# Reshaping a nanobody against a Flavobacteriaceae protein

The target is a helicase-associated domain-containing protein from Flavobacteriaceae, or possibly one domain of it.

Target sequence: MIHPQIKKSFLWSHFDFTNPQHRYVLSLAMQFGWSKIHPITGKQVADLGALDKWLKGKSKIGQSPVLKPLMEMTPTETSRIIVALENMVAKKHEA

Starting nanobody, numbered sequentially along the chain: EVQLLESGGGEVQPGGSLRLSCAASGFTSDINIMHWYRQAPGKQREWVSTIFMSGVTSYASSVKGRFTISRDNAKNTLYLQMSSLRAEDTAVYYCAKFSFSSNSPPSYDYWGQGTLVTVKP

Computed backbone of the complex, before any changes:
Amino acid sequence: MIHPQIKKSFLWSHFDFTNPQHRYVLSLAMQFGWSKIHPITGKQVADLGALDKWLKGKSKIGQSPVLKPLMEMTPTETSRIIVALENMVAKKHEA
Amino acid sequence: EVQLLESGGGEVQPGGSLRLSCAASGFTSDINIMHWYRQAPGKQREWVSTIFMSGVTSYASSVKGRFTISRDNAKNTLYLQMSSLRAEDTAVYYCAKFSFSSNSPPSYDYWGQGTLVTVKP
Repeated sequence: MIHPQIKKSFLWSHFDFTNPQHRYVLSLAMQFGWSKIHPITGKQVADLGALDKWLKGKSKIGQSPVLKPLMEMTPTETSRIIVALENMVAKKHEA
Repeated sequence: EVQLLESGGGEVQPGGSLRLSCAASGFTSDINIMHWYRQAPGKQREWVSTIFMSGVTSYASSVKGRFTISRDNAKNTLYLQMSSLRAEDTAVYYCAKFSFSSNSPPSYDYWGQGTLVTVKP
């Protein structure tokens, strides 16, 4: 029997906490304003839903130059999205 | 524990130059975005400049062309070279960094205690 709700939406923003590039991606997302209050710790954390939409090309404010899950990116591909996010944060500061 | 210590502030004549330093200690291999902010008496803290890990830089319009942010990774030190200083640049200058580590939730900016820059009228 197939459960119709067993297949969940896959977040492309799932990350490897031990990967320094992934941590930098999360810090850039937060500096851009993709942050929320963690319901348990009460601290600001990255908004993985906003990052997911951007990685999937579904964000209204722009899209990732590499359209694939963060966990599947090579280091070079991750560097490309890092530069894109850096430019977004820089433009937000200057606005 | 992360510590930021600003130095290099002082009194200067209009048109003069100063170089501010921010020594960072207590962090390990975490990737960082580093900033300069300033606060004039009676005013809110104002963003001045940012340097990203890649070397991309960004500046507030009020300082662009006069201030240069830089970093020496070997010394874990952030700099702000200020030139063509004006009376309106008088403020306490703070460095700040955003850091993410495996031992804490990502989110915290760290701030130094500040260094005073006074541009004489």

Every structure and every shift in binding described here is a computed prediction, and none has been checked by experiment.

## Round 1

What happens with Y59N+S107N, given that binder Y59 in CDR2 only grazes target E94, and binder S107 in CDR3 only grazes target M30?

Predicted affinity falls, so the starting design remains the current lead. The variant cannot be placed reliably on the target, leaving no contacts to explain the loss.

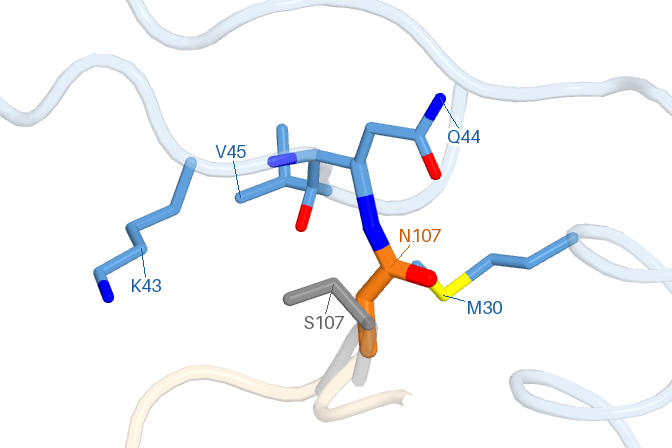
S107N near target M30 and Q44, with the old side chain gray, the new one orange and target residues blue. The close-ups each come from a single predicted structure, whose polar contacts are dashed; only those that persist from model to model count as bonds in the text.

## Round 2

In the binder's CDR3, S104 brushes target F17, P106 rests on target M30, and S107 just reaches that same methionine. How does S104T+P106T+S107L fare?

It scores far above the start, and all three mutations carry forward. Binder L107 takes over the packing against target M30 and forms a backbone-to-backbone hydrogen bond with target Q44. Binder T106 lies against target K43, while T104 stays marginal. Binder P105 gains target F15 and F17, though binder F98 loses target S27. The loop probably fits this hydrophobic patch better, but no single mutation can claim the gain.

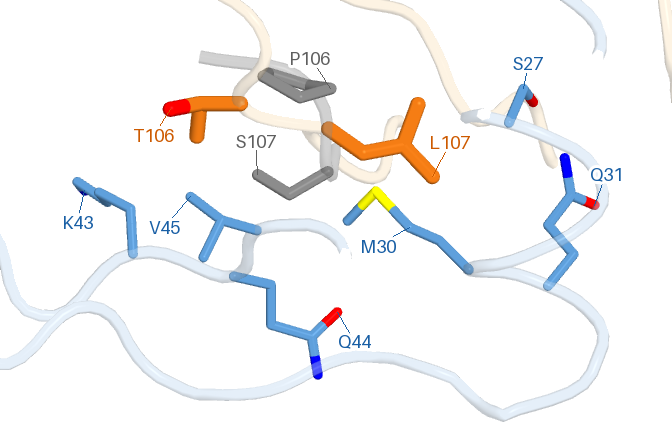
S107L and P106T beside target M30, K43 and Q44.

## Round 3

What would you expect from S54K+N103M, when binder S54 hydrogen-bonds to target E86 and binder N103 skims target F17?

Computed binding goes down sharply, and both mutations are dropped. Binder K54 hardly reaches target S79 and E86, and binder M103 remains peripheral. Lysine beside glutamate makes no salt bridge here, so a short, well-placed hydrogen bond seems to have been given up for little.

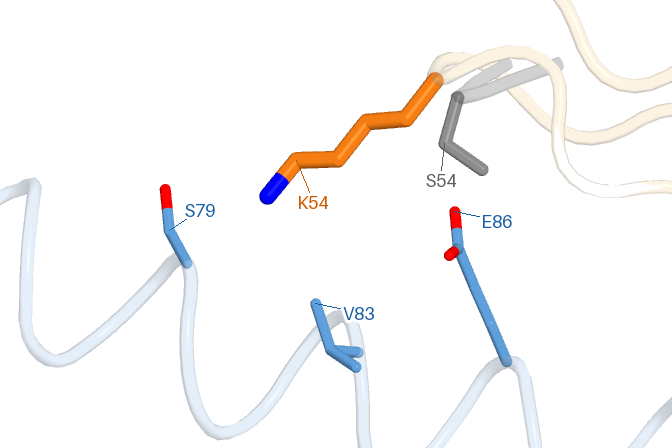
S54K with target S79, V83 and E86.

## Round 4

Binder S58 sits against target A90 and hydrogen-bonds to target E94, while binder F98 leans on target Q31. Which way does S58K+F98H move things?

Predicted affinity is much lower than the current lead's. The new side chains still meet target A90 and Q31, but the hydrogen bond is gone. Lysine may be too long to sit so near the helix, or histidine may pack less well than phenylalanine.

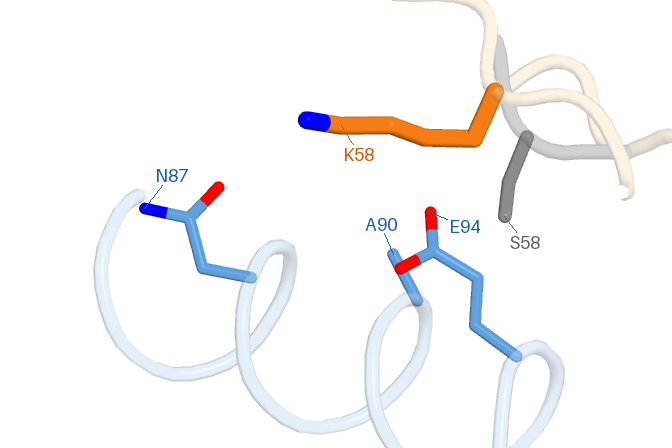
S58K with target N87, A90 and E94.

## Round 5

What about T50Y+S54H+N103A? Binder T50 and N103 lightly touch target H93 and F17 respectively, and binder S54 has its hydrogen bond to target E86.

The variant scores far below the current lead, with no dependable model of the complex. Two new rings in CDR2 might crowd the target helix, but that is conjecture.

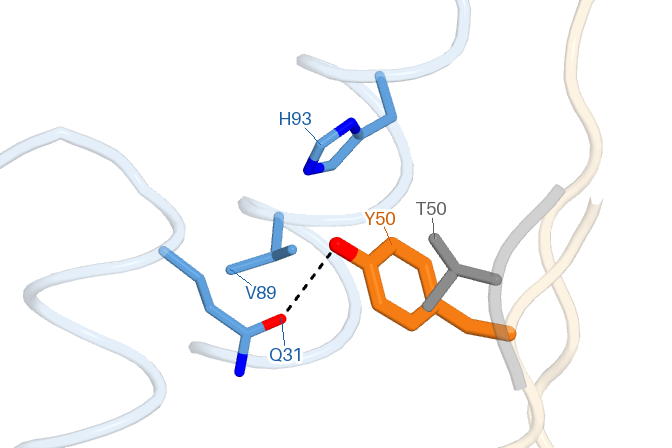
T50Y with target Q31, V89 and H93.

## Round 6

Binder P105 nestles against target F15 and F17, and binder L107 covers target M30 while bonding to the backbone of target Q44. Where does P105D+L107N lead?

Predicted affinity falls steeply. Binder D105 leaves both aromatic rings and merely grazes target K43. Binder N107 still meets the methionine but loses the backbone bond. Polar side chains are costly to strip of water, which probably makes them poor partners for this greasy surface.

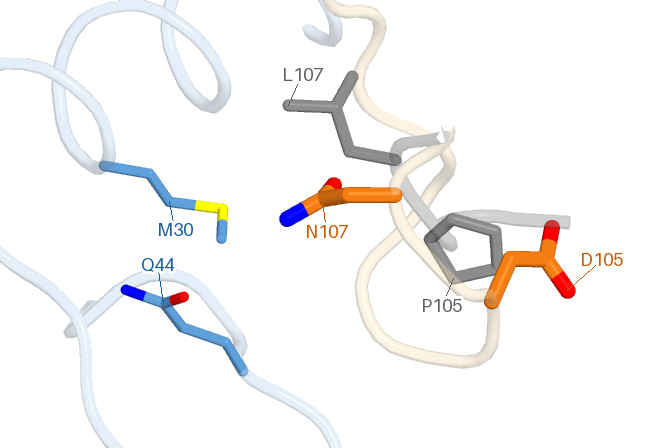
P105D and L107N near target M30 and Q44, with the old binder laid onto the new pose.

## Round 7

How does the interface respond to F52E+S54G? Binder F52 lies among target L28, E86, V89 and A90, and binder S54 hydrogen-bonds to that glutamate.

Computed binding goes down by a wide margin, and no trustworthy pose emerges. A plausible reading is that the new glutamate brings charge into a largely nonpolar site beside another acid, while glycine removes a bonding hydroxyl.

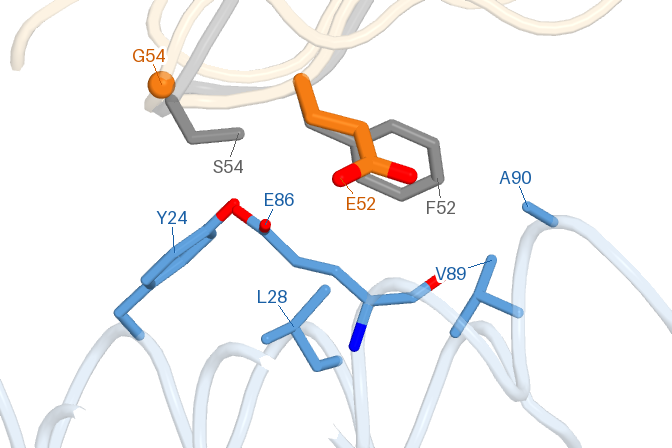
F52E and S54G near target L28, E86, V89 and A90, with the variant laid onto the earlier design's pose.

## Round 8

Binder I33 contacts target Y24 and L28, while target E86 takes a hydrogen bond from binder S54 and a glancing touch from binder V56. What does I33V+S54T+V56T do?

It scores below the current lead. The shorter binder V33 keeps target Y24 but not L28, binder T54 retains the hydrogen bond, and T56 stays marginal. Farther off, binder P105 loses target F15 and F17, and binder F100 loses target S27. Thinner packing is the likely cost.

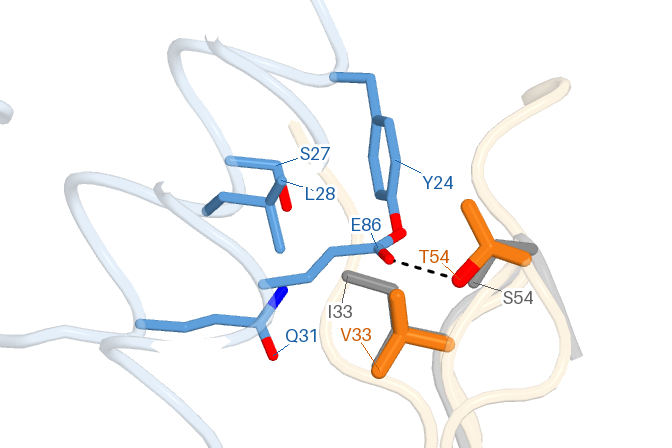
I33V and S54T with target Y24, L28 and E86.

## Round 9

What follows from H35S+F100Y? Binder H35 hydrogen-bonds to target Q31, and binder F100 is surrounded by target F17, R23, L26, S27 and M30.

Predicted affinity is lower, so the current lead stands. Binder S35 makes no lasting contact, and binder Y100 no longer meets target F17 or S27. Serine is probably too short to reach its partner, and tyrosine's hydroxyl may disturb the seating of the ring.

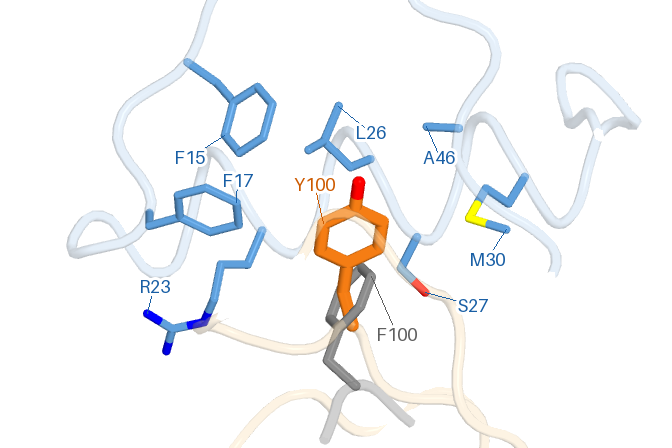
F100Y among target F17, R23, L26, S27 and M30.

## Round 10

Binder V56 just brushes target E86, and binder S58 touches target A90 while hydrogen-bonding to target E94. How would you rank V56I+S58A?

Predicted affinity rises, making this variant the current lead. Binder A58 fits against target A90 and E94 without the hydrogen bond, binder I56 skims target V83, E86 and N87, and binder S54 adds a backbone hydrogen bond to target E86. CDR2 may settle more snugly along the helix, and the hydroxyl at 58 appears dispensable in this pairing.

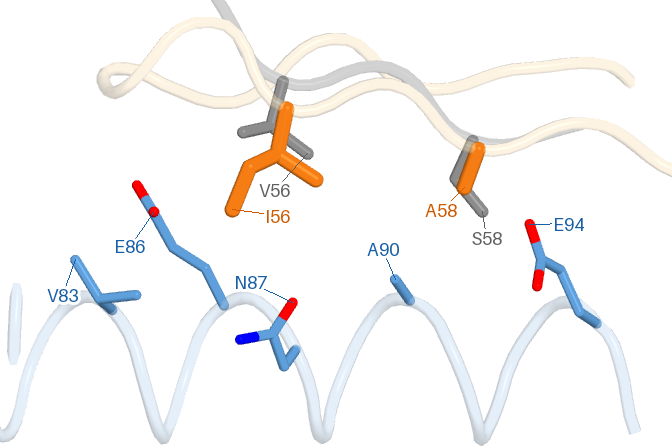
S58A and V56I along target V83, E86, N87, A90 and E94.

## Round 11

With binder A58 against target A90 and E94, and binder L107 engaging target M30 and the Q44 backbone, what comes of A58R+L107V?

The pair scores far below the current lead, and its placement on the target is uncertain. Arginine may be too bulky at 58, as suspected for lysine, and valine may fall short of the methionine.

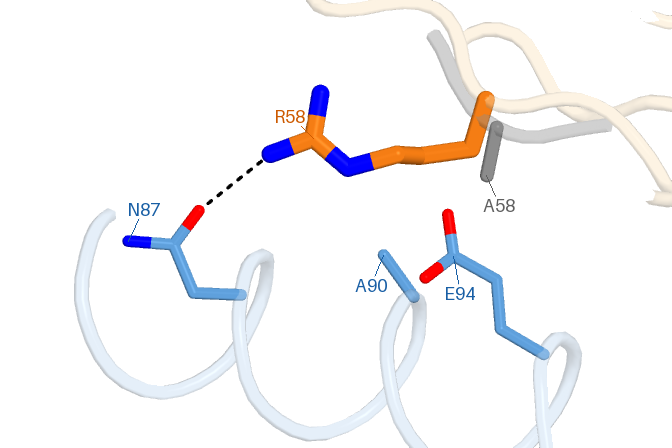
A58R with target N87, A90 and E94.

## Round 12

Binder I33 touches target Y24, binder H35 bonds to target Q31, and binder F52 occupies the site lined by target L28, E86, V89 and A90. What is the effect of I33L+H35N+F52R?

Computed binding goes down a long way. Without a credible pose, the cause stays open, although burying a charged arginine in place of phenylalanine is a reasonable suspect.

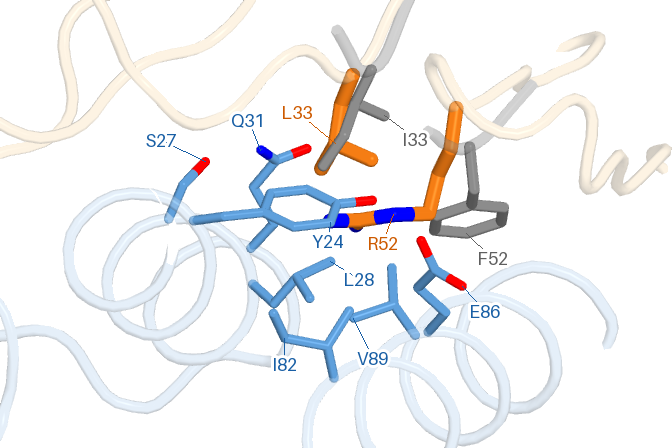
F52R and I33L near target Y24, L28, E86 and V89, with the variant laid onto the earlier design's pose.

## Round 13

Where does A58T+N103D+P105G land? Binder A58 meets target A90 and E94, binder N103 grazes target F17, and binder P105 rests on target F15 and F17.

Predicted affinity is about unchanged, and the current lead is kept. Binder T58 hydrogen-bonds to target E94, although binder W47 and Y59 lose their hold on that residue. Binder D103 has no steady partner, and G105 trades aromatic packing for a backbone bond with target A46. Gains and losses seem to cancel.

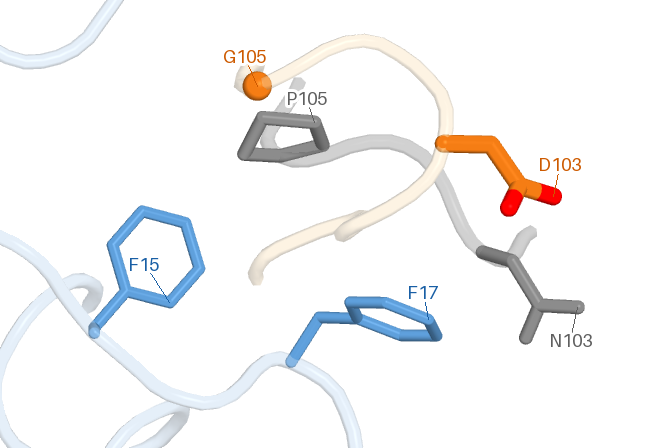
P105G and N103D with target F15 and F17.

## Round 14

Binder F52 presses on target L28, E86, V89 and A90, and binder F98 on target Q31. What does F52H+F98Q bring?

Predicted affinity is far lower, and the complex cannot be modelled with confidence. Both mutations replace a hydrophobic ring with something more polar, which suggests that nonpolar bulk matters at one or both positions.

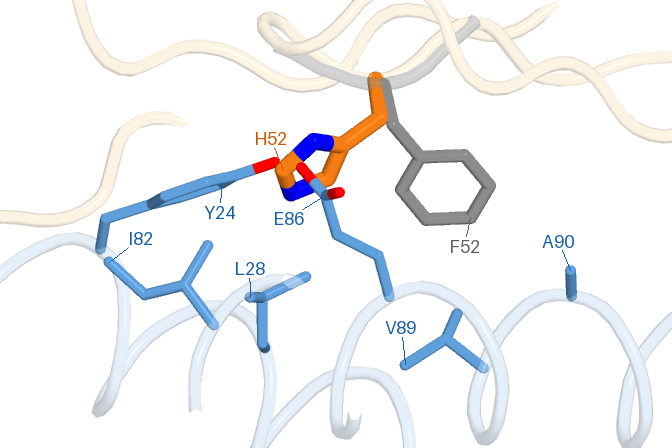
F52H near target L28, E86, V89 and A90, with the variant laid onto the earlier design's pose.

## Round 15

Binder N103 lies at the edge of target F17, and binder T106 against target K43. How does N103D+T106D compare with the current lead?

Computed binding goes down. Yet binder D106 forms a salt bridge with target K43, binder Y108 gains a hydrogen bond to the same lysine, and binder D103 stays peripheral. These contacts do not explain the loss, though an exposed salt bridge may fail to repay the cost of shedding water.

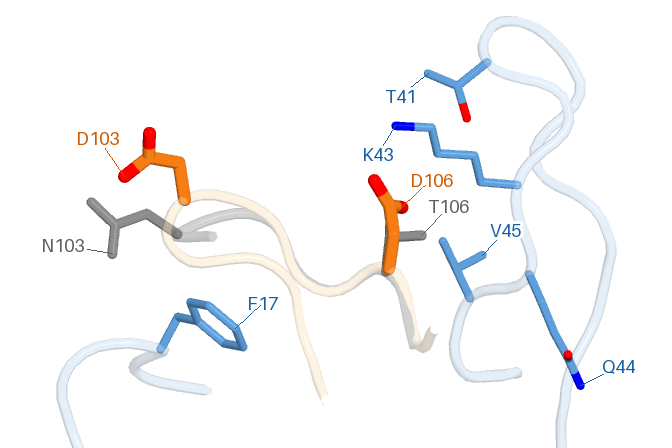
T106D and N103D with target F17, K43 and Q44.

## Round 16

What is your guess for D30G+T106P+L107D? Binder D30 forms a salt bridge with target R23, binder T106 touches target K43, and binder L107 holds target M30 and the Q44 backbone.

Predicted affinity falls heavily. None of the new residues keeps a stable contact, the nanobody shifts, and binder H35 loses its bond to target Q31. An aspartate facing the methionine could unseat CDR3, but the other mutations may contribute.

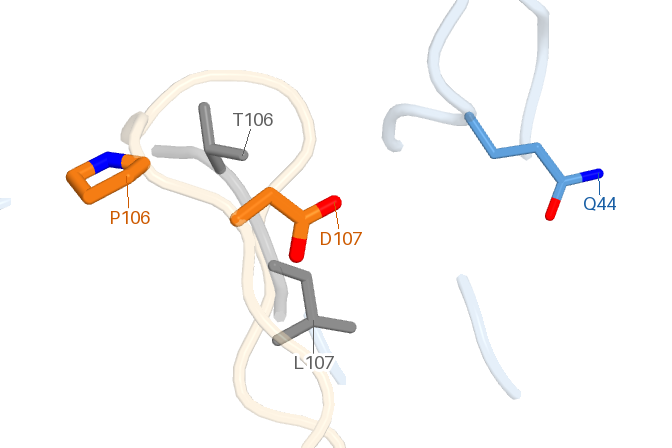
L107D and T106P near target Q44, with the old binder laid onto the new pose.

## Round 17

Binder M53 lies against target Y24 and makes a backbone hydrogen bond to it, while binder P105 sits on target F15 and F17. What results from M53Q+P105L?

The variant scores above the current lead and replaces it. Binder Q53 keeps both interactions with target Y24 and adds a backbone hydrogen bond to target E86. Binder L105 packs against target F15 and V45 and bonds to the backbone of target A46. Unlike proline, leucine has a backbone NH to donate, and unlike the glycine tried earlier it also offers a hydrophobic side chain. Together these gains probably outweigh the lost contacts, which include binder D30's salt bridge to target R23.

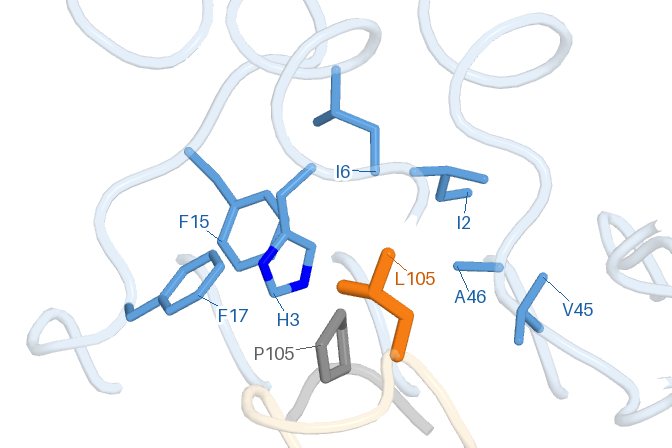
P105L with target F15, F17, V45 and A46.

## What does this target want from a binder?

The best design overall carries M53Q+V56I+S58A+S104T+P105L+P106T+S107L. Its predicted affinity is far higher than that of the start, and its interface is modelled with confidence.

Final sequence: EVQLLESGGGEVQPGGSLRLSCAASGFTSDINIMHWYRQAPGKQREWVSTIFQSGITAYASSVKGRFTISRDNAKNTLYLQMSSLRAEDTAVYYCAKFSFSSNTLTLYDYWGQGTLVTVKP

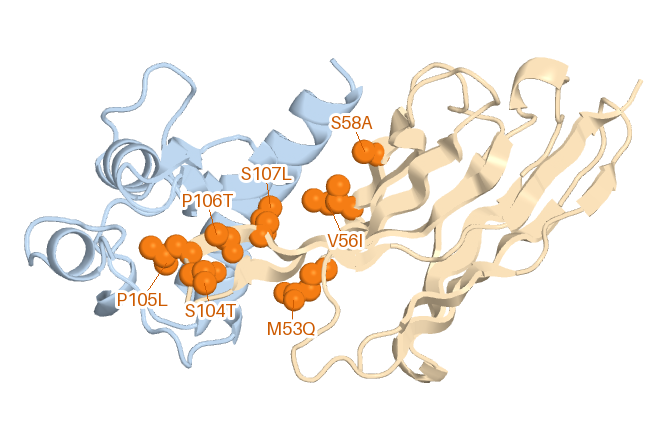
The whole final complex, with the target pale blue, the binder pale orange and side chains that differ from the start as orange spheres.

Because mutations always arrive in groups, lessons about single positions are inferences. In CDR3, the predictions favor hydrophobic side chains: binder F100 among target F15, R23, L26, S27 and M30, binder L107 on target S27 and M30, and binder L105 on target F15 and V45, with its backbone bonded to target A46.

Along the target helices, they favor keeping binder F52 against target L28, E86, V89 and A90, binder I33 on target Y24, and binder H35 and F98 at target Q31. Small side chains suit two binder sites, with serine at 54 bonding to target E86 and alanine at 58 fitting against target A90 and E94. Binder W47, Y59 and K64 also engage that last glutamate.

The predictions argue against polar or charged replacements at binder 52 and 107, bulky residues at 54 and 58, and shortening 33 or 35. They also give no reward for simply placing an opposite charge near target K43, E86 or E94, and favor close nonpolar packing supported by backbone hydrogen bonds.